# Shaping a minibinder for a MarR family regulator

Our target is a MarR family winged helix-turn-helix transcriptional regulator from an unclassified Gordonia.

Target sequence: MSVSDDELVDRLFAALAKYHRLRDRALTRASQATGGTTEPAAYRALIMLKDGPLRSGELAQALSSDPSTVSRHVAHLVGEGLVRREADPIDGRAHRLVLTEAGWATLGRMVEYRRTMGASLVGEWAPGELERFVTLLDRFVTAVEAEISHSPTIPTEGAP

Starting binder: MSRKEELAALFKKHGPHFRRMVEAALKLNGGKLSLDEVIKANAPYLEKRYGVTLEEAREFFAR

In silico complex, binder last:
Amino acid sequence: MSVSDDELVDRLFAALAKYHRLRDRALTRASQATGGTTEPAAYRALIMLKDGPLRSGELAQALSSDPSTVSRHVAHLVGEGLVRREADPIDGRAHRLVLTEAGWATLGRMVEYRRTMGASLVGEWAPGELERFVTLLDRFVTAVEAEISHSPTIPTEGAP
Amino acid sequence: MSRKEELAALFKKHGPHFRRMVEAALKLNGGKLSLDEVIKANAPYLEKRYGVTLEEAREFFAR
């Protein structure tokens, strides 16, 4: 690996950090554009729930956020009618968080907003550039997932 | 302007956007919701933003 490769790696992680900060601002604008006032963390919670119901603790773990912060976001989403609580079928005293019909509709509006923004961001890219970028990014994210799973300090399995 | 003319103008201008929103929700829910359920779930947004009632939205998607 050359010195140039070290510089490119540094620039890669700097770009990712900047994207992470900008993503929260983009979610806020998307929420406003689709008629909502939801904070970015709450929209990330909606995204987590699209793959199925979660208990509040599971959601907090998925978001890497403390339970009290997640509880506040959940209360807001329930108040907006985007998420509902239901009794866990195995433990009736426990509750699971589920997307409502309005929650799914909100995600649809967010996806459409993102696609419109994406067309603006990459619309003048040369043919094939977006596909190459996505392919490389996907490979990088997969490598990051693998590295995190092999770390001794990171849980590799969730407790049932 | 008559309501029919208003709706024609609204759906000409915004109809493709409405279809894409509904398509995205249908794809994301993986078949858990019907087309009508997705239309109903979007109706409050459409009513507040564009003044389109649920029945008018259903008529648009029936075309």

Every structure and outcome here is a computed prediction, and none rests on a binding measurement.

## Candidate 1

We begin in the binder's second helix, swapping Ala41 to Leu, Asn42 to Met and Arg49 to Val. Ala41 rests against the target's Glu101, Asn42 hydrogen-bonds to its Arg109, and Arg49 has no lasting partner.

This candidate is expected to be a weaker binder than the starting design, and its placement is uncertain. Methionine cannot reproduce asparagine's hydrogen bond, which may contribute.

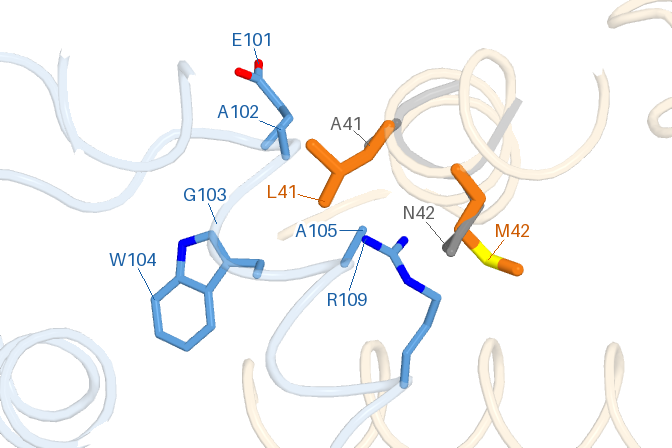
Ala41 to Leu and Asn42 to Met, overlaid on the earlier pose near target Glu101 and Arg109, with old side chains gray, new ones orange and target residues blue. Each close-up shows one of several predicted models, with close polar atoms joined by dashes; a bond that most other predictions lack is treated as absent in the text.

## Candidate 2

Now the first helix: Met21 to Asn, Ala25 to Asn and Asn29 to Tyr. Met21 lies against the target's Arg109 and Glu112, Ala25 grazes its Trp104, Ala105 and Gly108, and Asn29 meets Trp104.

The prediction is a much weaker binder, with no dependable pose. Lost nonpolar packing or added bulk could each be responsible.

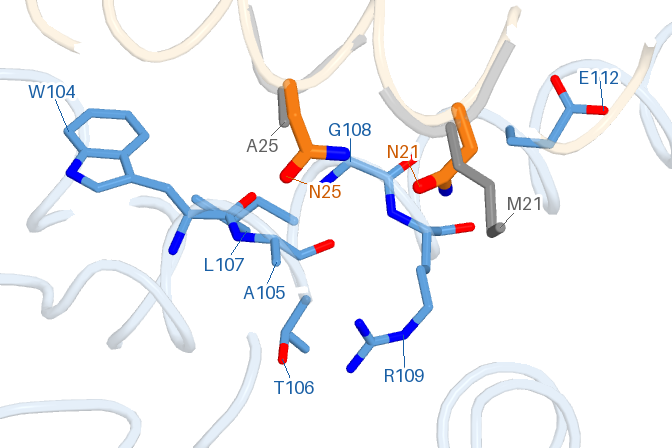
Met21 to Asn and Ala25 to Asn, overlaid on the earlier pose beside target Trp104, Gly108, Arg109 and Glu112.

## Candidate 3

Here we combine Arg20 to Ile, Ala25 to Asn and Asn42 to Asp. Arg20 forms a salt bridge with the target's Glu112, Ala25 skims the target helix, and Asn42 bonds to target Arg109.

We expect a far weaker binder, and no clear arrangement emerges. Aspartate might seem a natural partner for arginine, but its effect cannot be separated from the other swaps.

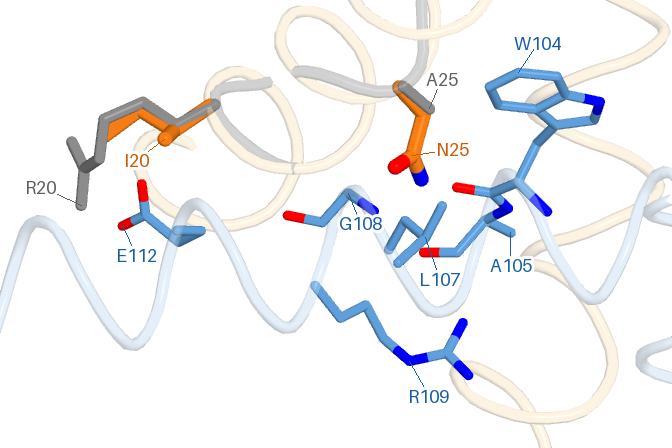
Arg20 to Ile and Ala25 to Asn, overlaid on the earlier pose near target Trp104, Gly108 and Glu112.

## Candidate 4

Take a single swap, Ala41 to Lys, where the binder touches the target's Glu101.

A much weaker binder is predicted, without a reliable pose. Opposite charges usually attract, but this spot probably has too little room for a long side chain.

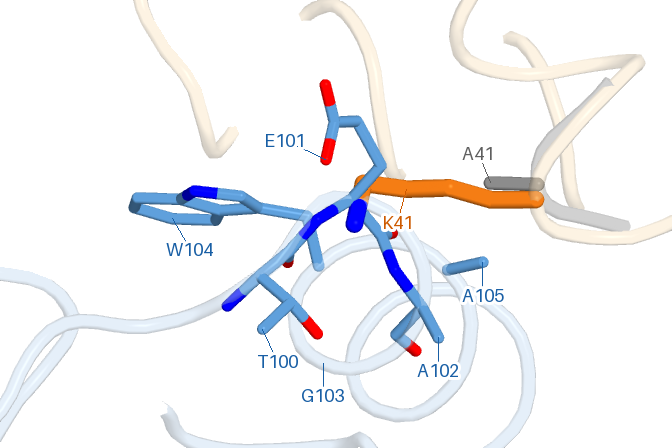
Ala41 to Lys, overlaid on the earlier pose by target Glu101, Trp104 and Ala105.

## Candidate 5

Next comes Arg49 to Phe, replacing a binder residue that makes no consistent contact with the target.

This one is expected to be a much stronger binder, and it becomes the best design so far. Phe49 settles against Gly35 in a target loop. Glycine has no side chain, so its exposed backbone plausibly suits a flat ring. Binder Lys27 also no longer sits close to the target's Arg115, which may ease repulsion between their positive charges.

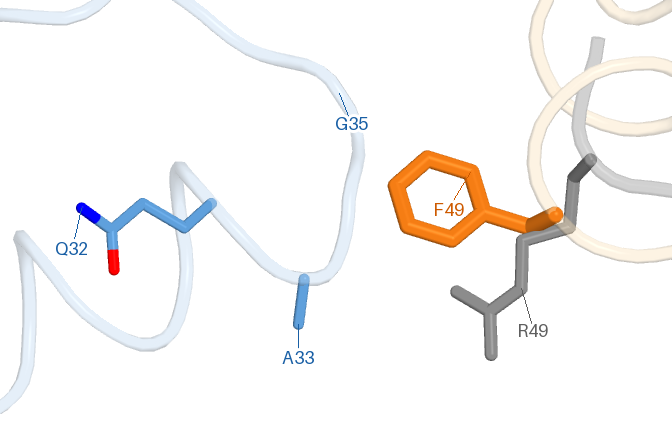
Arg49 to Phe beside target Gln32, Ala33 and Gly35.

## Candidate 6

From that design we try Arg20 to Glu, Leu28 to Arg and Phe49 to Leu. The outgoing residues contact, respectively, the target's Glu112, its Trp104 and Leu107, and its Gly35.

Expect a far weaker binder, with no settled position. Each swap offers a possible cause: acid facing acid, a charge on a hydrophobic patch, and the missing ring.

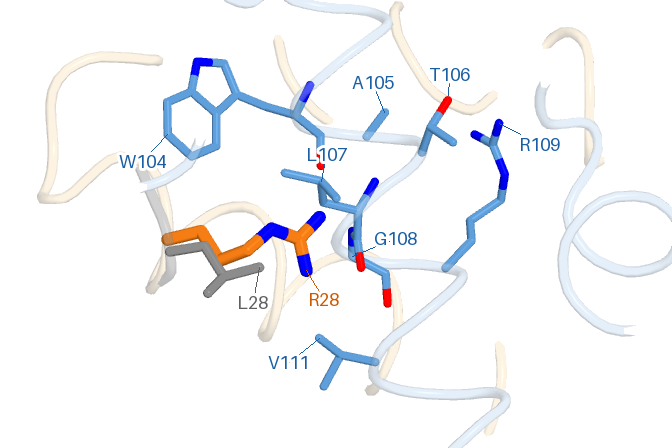
Leu28 to Arg, overlaid on the earlier pose near target Trp104, Leu107 and Val111.

## Candidate 7

What about Ala9 to Lys? This residue in the binder's first helix has no regular target partner.

The candidate is expected to be a much weaker binder and cannot be placed reliably. The contacts do not explain why.

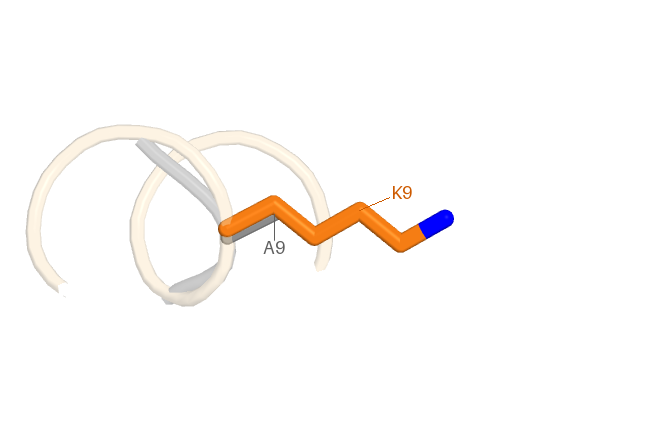
Ala9 to Lys, overlaid on the earlier pose, with no target residue near enough to show.

## Candidate 8

Consider Arg20 to Lys, at the binder's salt bridge to target Glu112.

Although the charge is preserved, we expect a far weaker binder. Lys20 still touches Glu112, but without the bridge, and the pose shifts. Binder His17 loses both its packing and its hydrogen bond to that same glutamate, so the cost may lie in this wider rearrangement.

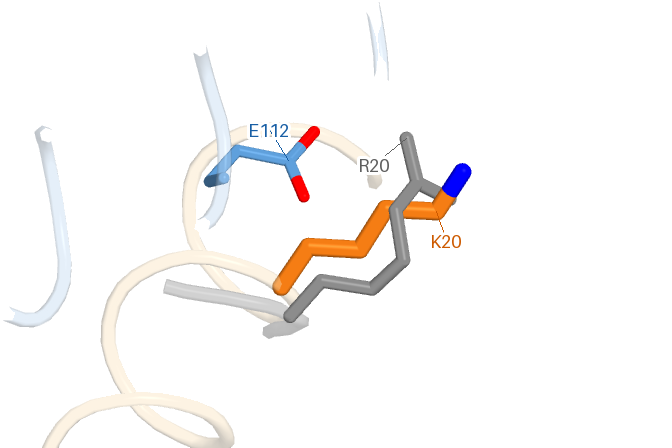
Arg20 to Lys next to target Glu112.

## Candidate 9

Now we swap Met21 to Glu, where the binder lies across the target's Arg109 and Glu112.

The modelled result is a much weaker binder with an uncertain pose. Methionine probably covers the nonpolar stems of those side chains, whereas glutamate would bring a negative charge near Glu112.

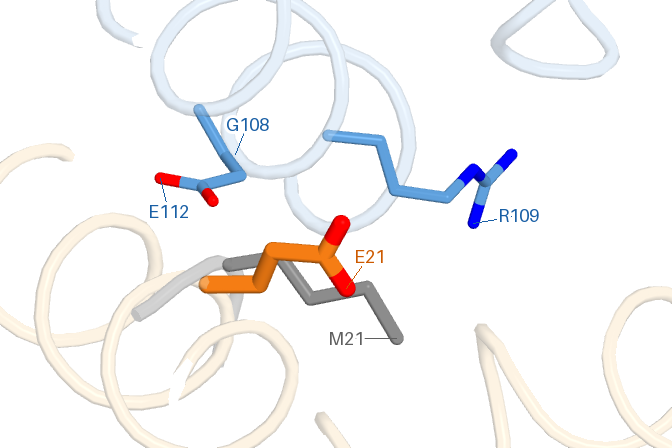
Met21 to Glu, overlaid on the earlier pose by target Gly108, Arg109 and Glu112.

## Candidate 10

This candidate carries Leu28 to Met, Asn29 to Asp and Tyr45 to Phe. Leu28 contacts the target's Trp104 and Leu107, Asn29 its Trp104, and Tyr45 its Thr34 and Arg109.

Modest as these swaps look, a far weaker binder is predicted, and no trustworthy pose appears. Leucine's shape, the neutral amide or tyrosine's hydroxyl could matter.

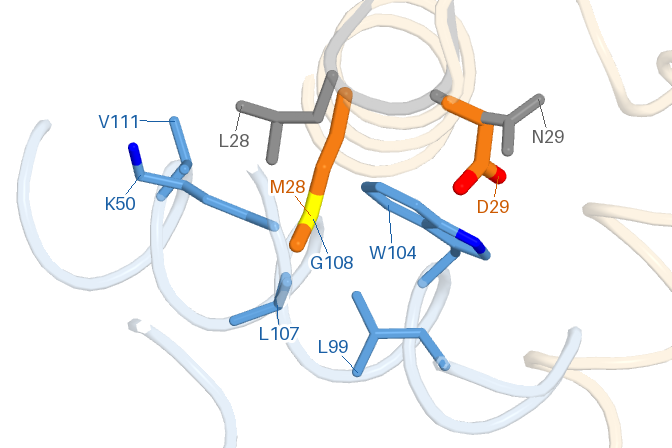
Leu28 to Met and Asn29 to Asp, overlaid on the earlier pose around target Lys50, Trp104 and Leu107.

## Candidate 11

Let us try larger side chains: Ala24 to Ile, Leu28 to Tyr and Tyr45 to Trp. Ala24 sits against the target's Gly108 and Val111, Leu28 against its Trp104 and Leu107, and Tyr45 against its Thr34 and Arg109.

This is expected to be a much weaker binder, with its placement unresolved. Crowding is plausible, though we cannot say where.

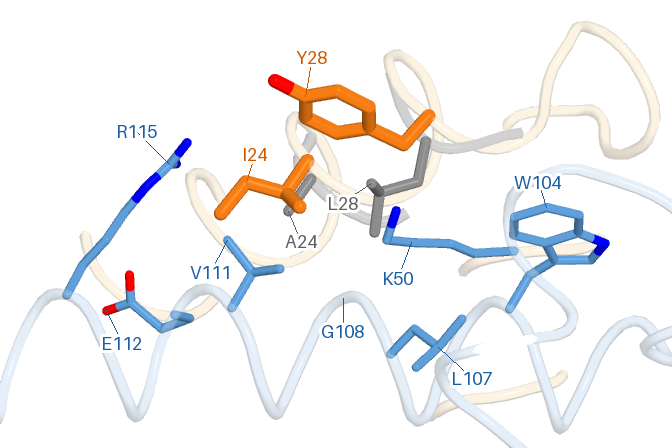
Leu28 to Tyr and Ala24 to Ile, overlaid on the earlier pose near target Trp104, Leu107, Gly108 and Val111.

## Candidate 12

Next are His17 to Val, Met21 to Trp and Tyr45 to His. His17 hydrogen-bonds to the target's Glu112, while Met21 and Tyr45 both lean on its Arg109.

We expect a far weaker binder, and no convincing complex forms in the prediction. Valine's side chain cannot hydrogen-bond, and the other swaps may disturb the fit around Arg109.

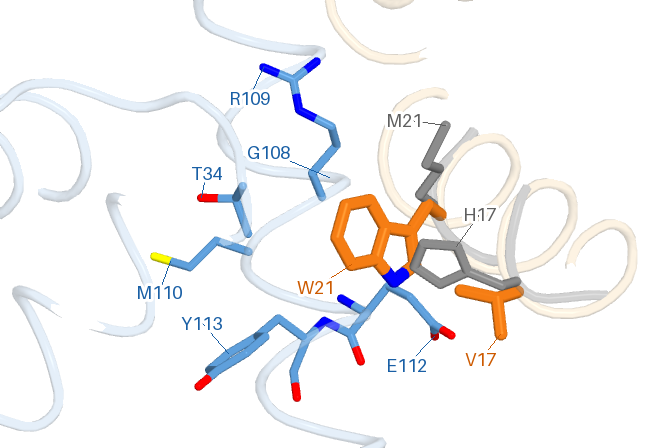
Met21 to Trp and His17 to Val, overlaid on the earlier pose near target Arg109, Glu112 and Tyr113.

## Candidate 13

We move to a binder loop for Leu33 to Tyr. The leucine nestles against the target's Glu101 and Trp104.

A much weaker binder is expected, with no well-defined pose. The longer, rigid ring may not fit where leucine does.

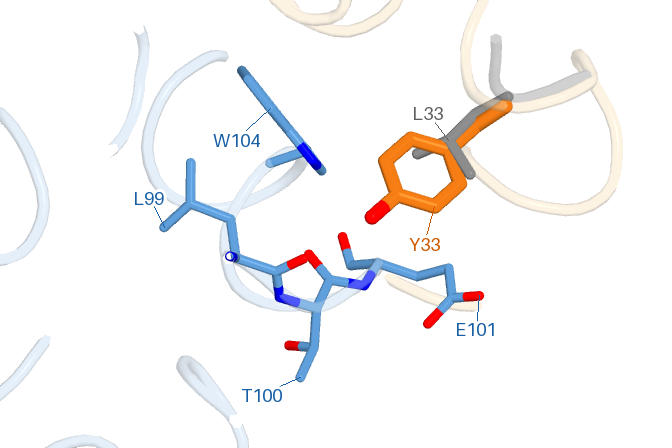
Leu33 to Tyr, overlaid on the earlier pose beside target Glu101 and Trp104.

## Candidate 14

Here the swaps are Arg20 to Ala, Asn29 to Ser and Glu59 to Ala. Arg20 bridges to the target's Glu112, Asn29 touches its Trp104, and Glu59, in the third helix, has no stable target contact.

The candidate is expected to be a stronger binder and takes over as the best design so far. Ala20 still touches Glu112, Ser29 still meets Trp104, and Ala59 gains no partner. So the salt bridge appears dispensable in this combination. Smaller side chains may seat more easily, but no single swap can claim the gain.

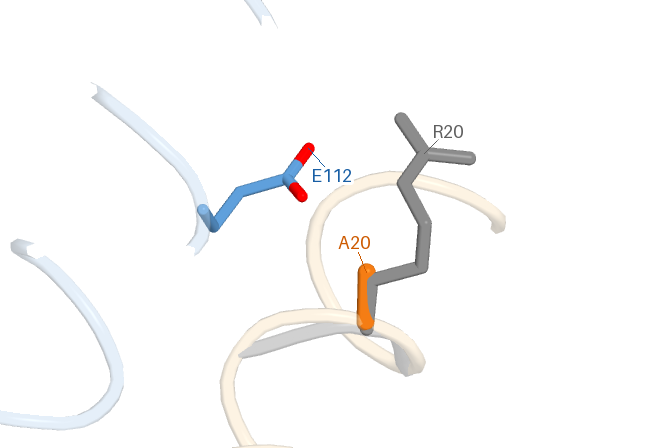
Arg20 to Ala next to target Glu112.

## Candidate 15

Building on those changes, we try His17 to Glu, Met21 to Phe and Asn42 to Tyr. His17 bonds to the target's Glu112, Asn42 bonds to its Arg109, and Met21 touches both.

The prediction is a far weaker binder whose position is doubtful. Glu17 could repel the target's glutamate, and the rings could crowd its arginine.

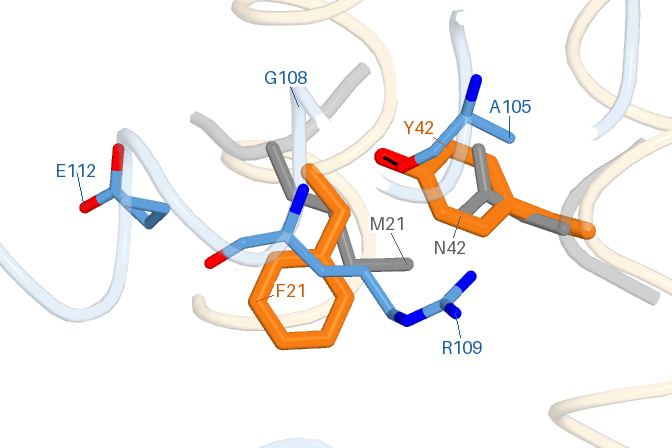
Met21 to Phe and Asn42 to Tyr near target Ala105, Arg109 and Glu112.

## Candidate 16

Now take Met21 to Ser, Ser29 to Tyr and Asn42 to Asp. Met21 covers the target's Arg109 and Glu112, Ser29 meets its Trp104, and Asn42 bonds to Arg109.

Again we expect a much weaker binder, with no secure pose. Serine would leave much of methionine's space empty, one of several possible causes.

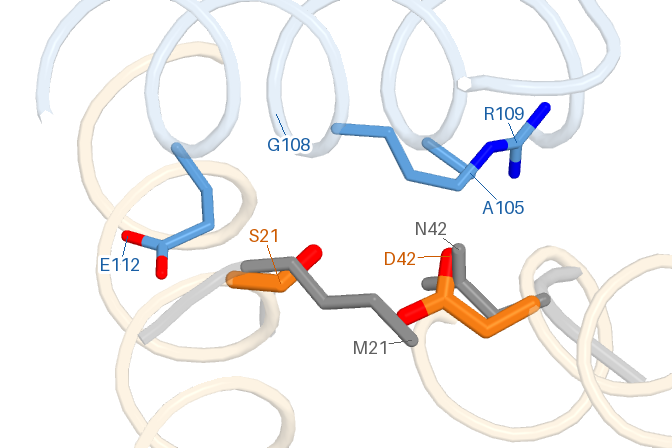
Met21 to Ser and Asn42 to Asp, overlaid on the earlier pose by target Ala105, Arg109 and Glu112.

## Candidate 17

We turn to Ala25 to Phe alone. This binder alanine only brushes the target's Trp104, Ala105 and Gly108.

A far weaker binder is predicted, and it finds no dependable placement. Light contact need not mean spare room: the ring probably collides with the target helix.

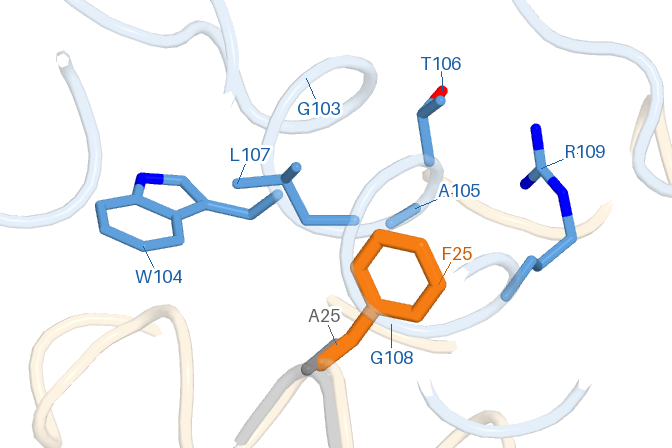
Ala25 to Phe, overlaid on the earlier pose against target Trp104, Ala105 and Gly108.

## Candidate 18

At the same spot, facing the target's Trp104, Ala105 and Gly108, we try Ala25 to Asn by itself.

It is expected to be a much weaker binder. Asn25 does hydrogen-bond to the backbone of target Trp104, while binder Leu28 reaches target Val111 and binder Asn42 reaches target Ala105. But binder His17 loses its bond to target Glu112, and binder Ala24 leaves target Gly108. The extra bulk seems to unseat the helix.

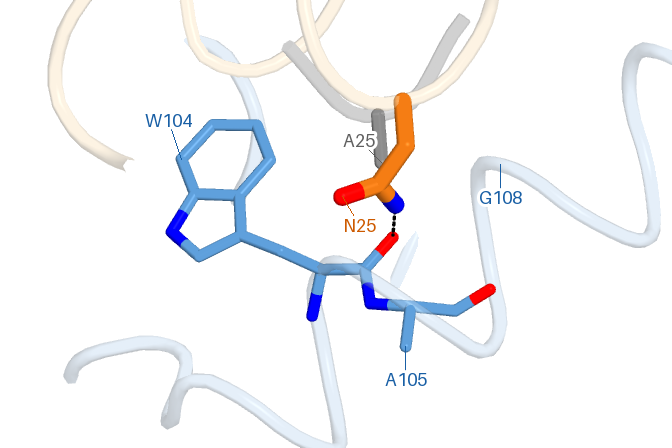
Ala25 to Asn beside target Trp104, Ala105 and Gly108.

## What this target wants

The best design overall is candidate 14, which carries Arg20 to Ala, Asn29 to Ser, Arg49 to Phe and Glu59 to Ala. It is expected to be a much stronger binder than the start, and its interface is modelled with confidence.

Final binder: MSRKEELAALFKKHGPHFRAMVEAALKLSGGKLSLDEVIKANAPYLEKFYGVTLEEARAFFAR

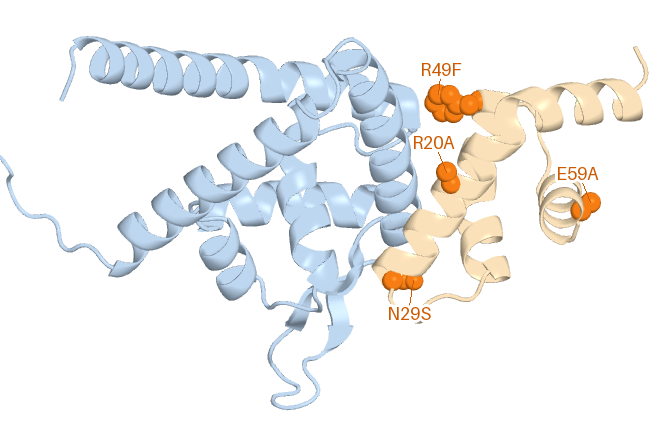
The whole final complex, with the target pale blue, the binder pale orange and the side chains changed from the start as orange spheres.

The predictions favor a close fit along the target helix from Glu101 to Glu112. Keep the binder's alanines at 24, 25 and 41 small. Keep its nonpolar Leu28 and Leu33 against target Trp104, and Met21 across target Arg109 and Glu112. Binder His17 and Asn42 supply hydrogen bonds to Glu112 and Arg109, respectively, and small residues are accepted at binder positions 20 and 29.

Toward the target's Thr34 and Gly35, the predictions favor the binder's aromatic Tyr45 and Phe49, the latter being the only gain traced to one swap. The evidence for positions 17, 24, 28, 29, 42 and 45 is less direct, since they changed only in combinations.

The predictions disfavor extra bulk at binder positions 25, 33 and 41, an acid at 21, and lysine at 9 or 20. Above all, they favor preserving the overall fit over adding a charge or hydrogen bond that disturbs it.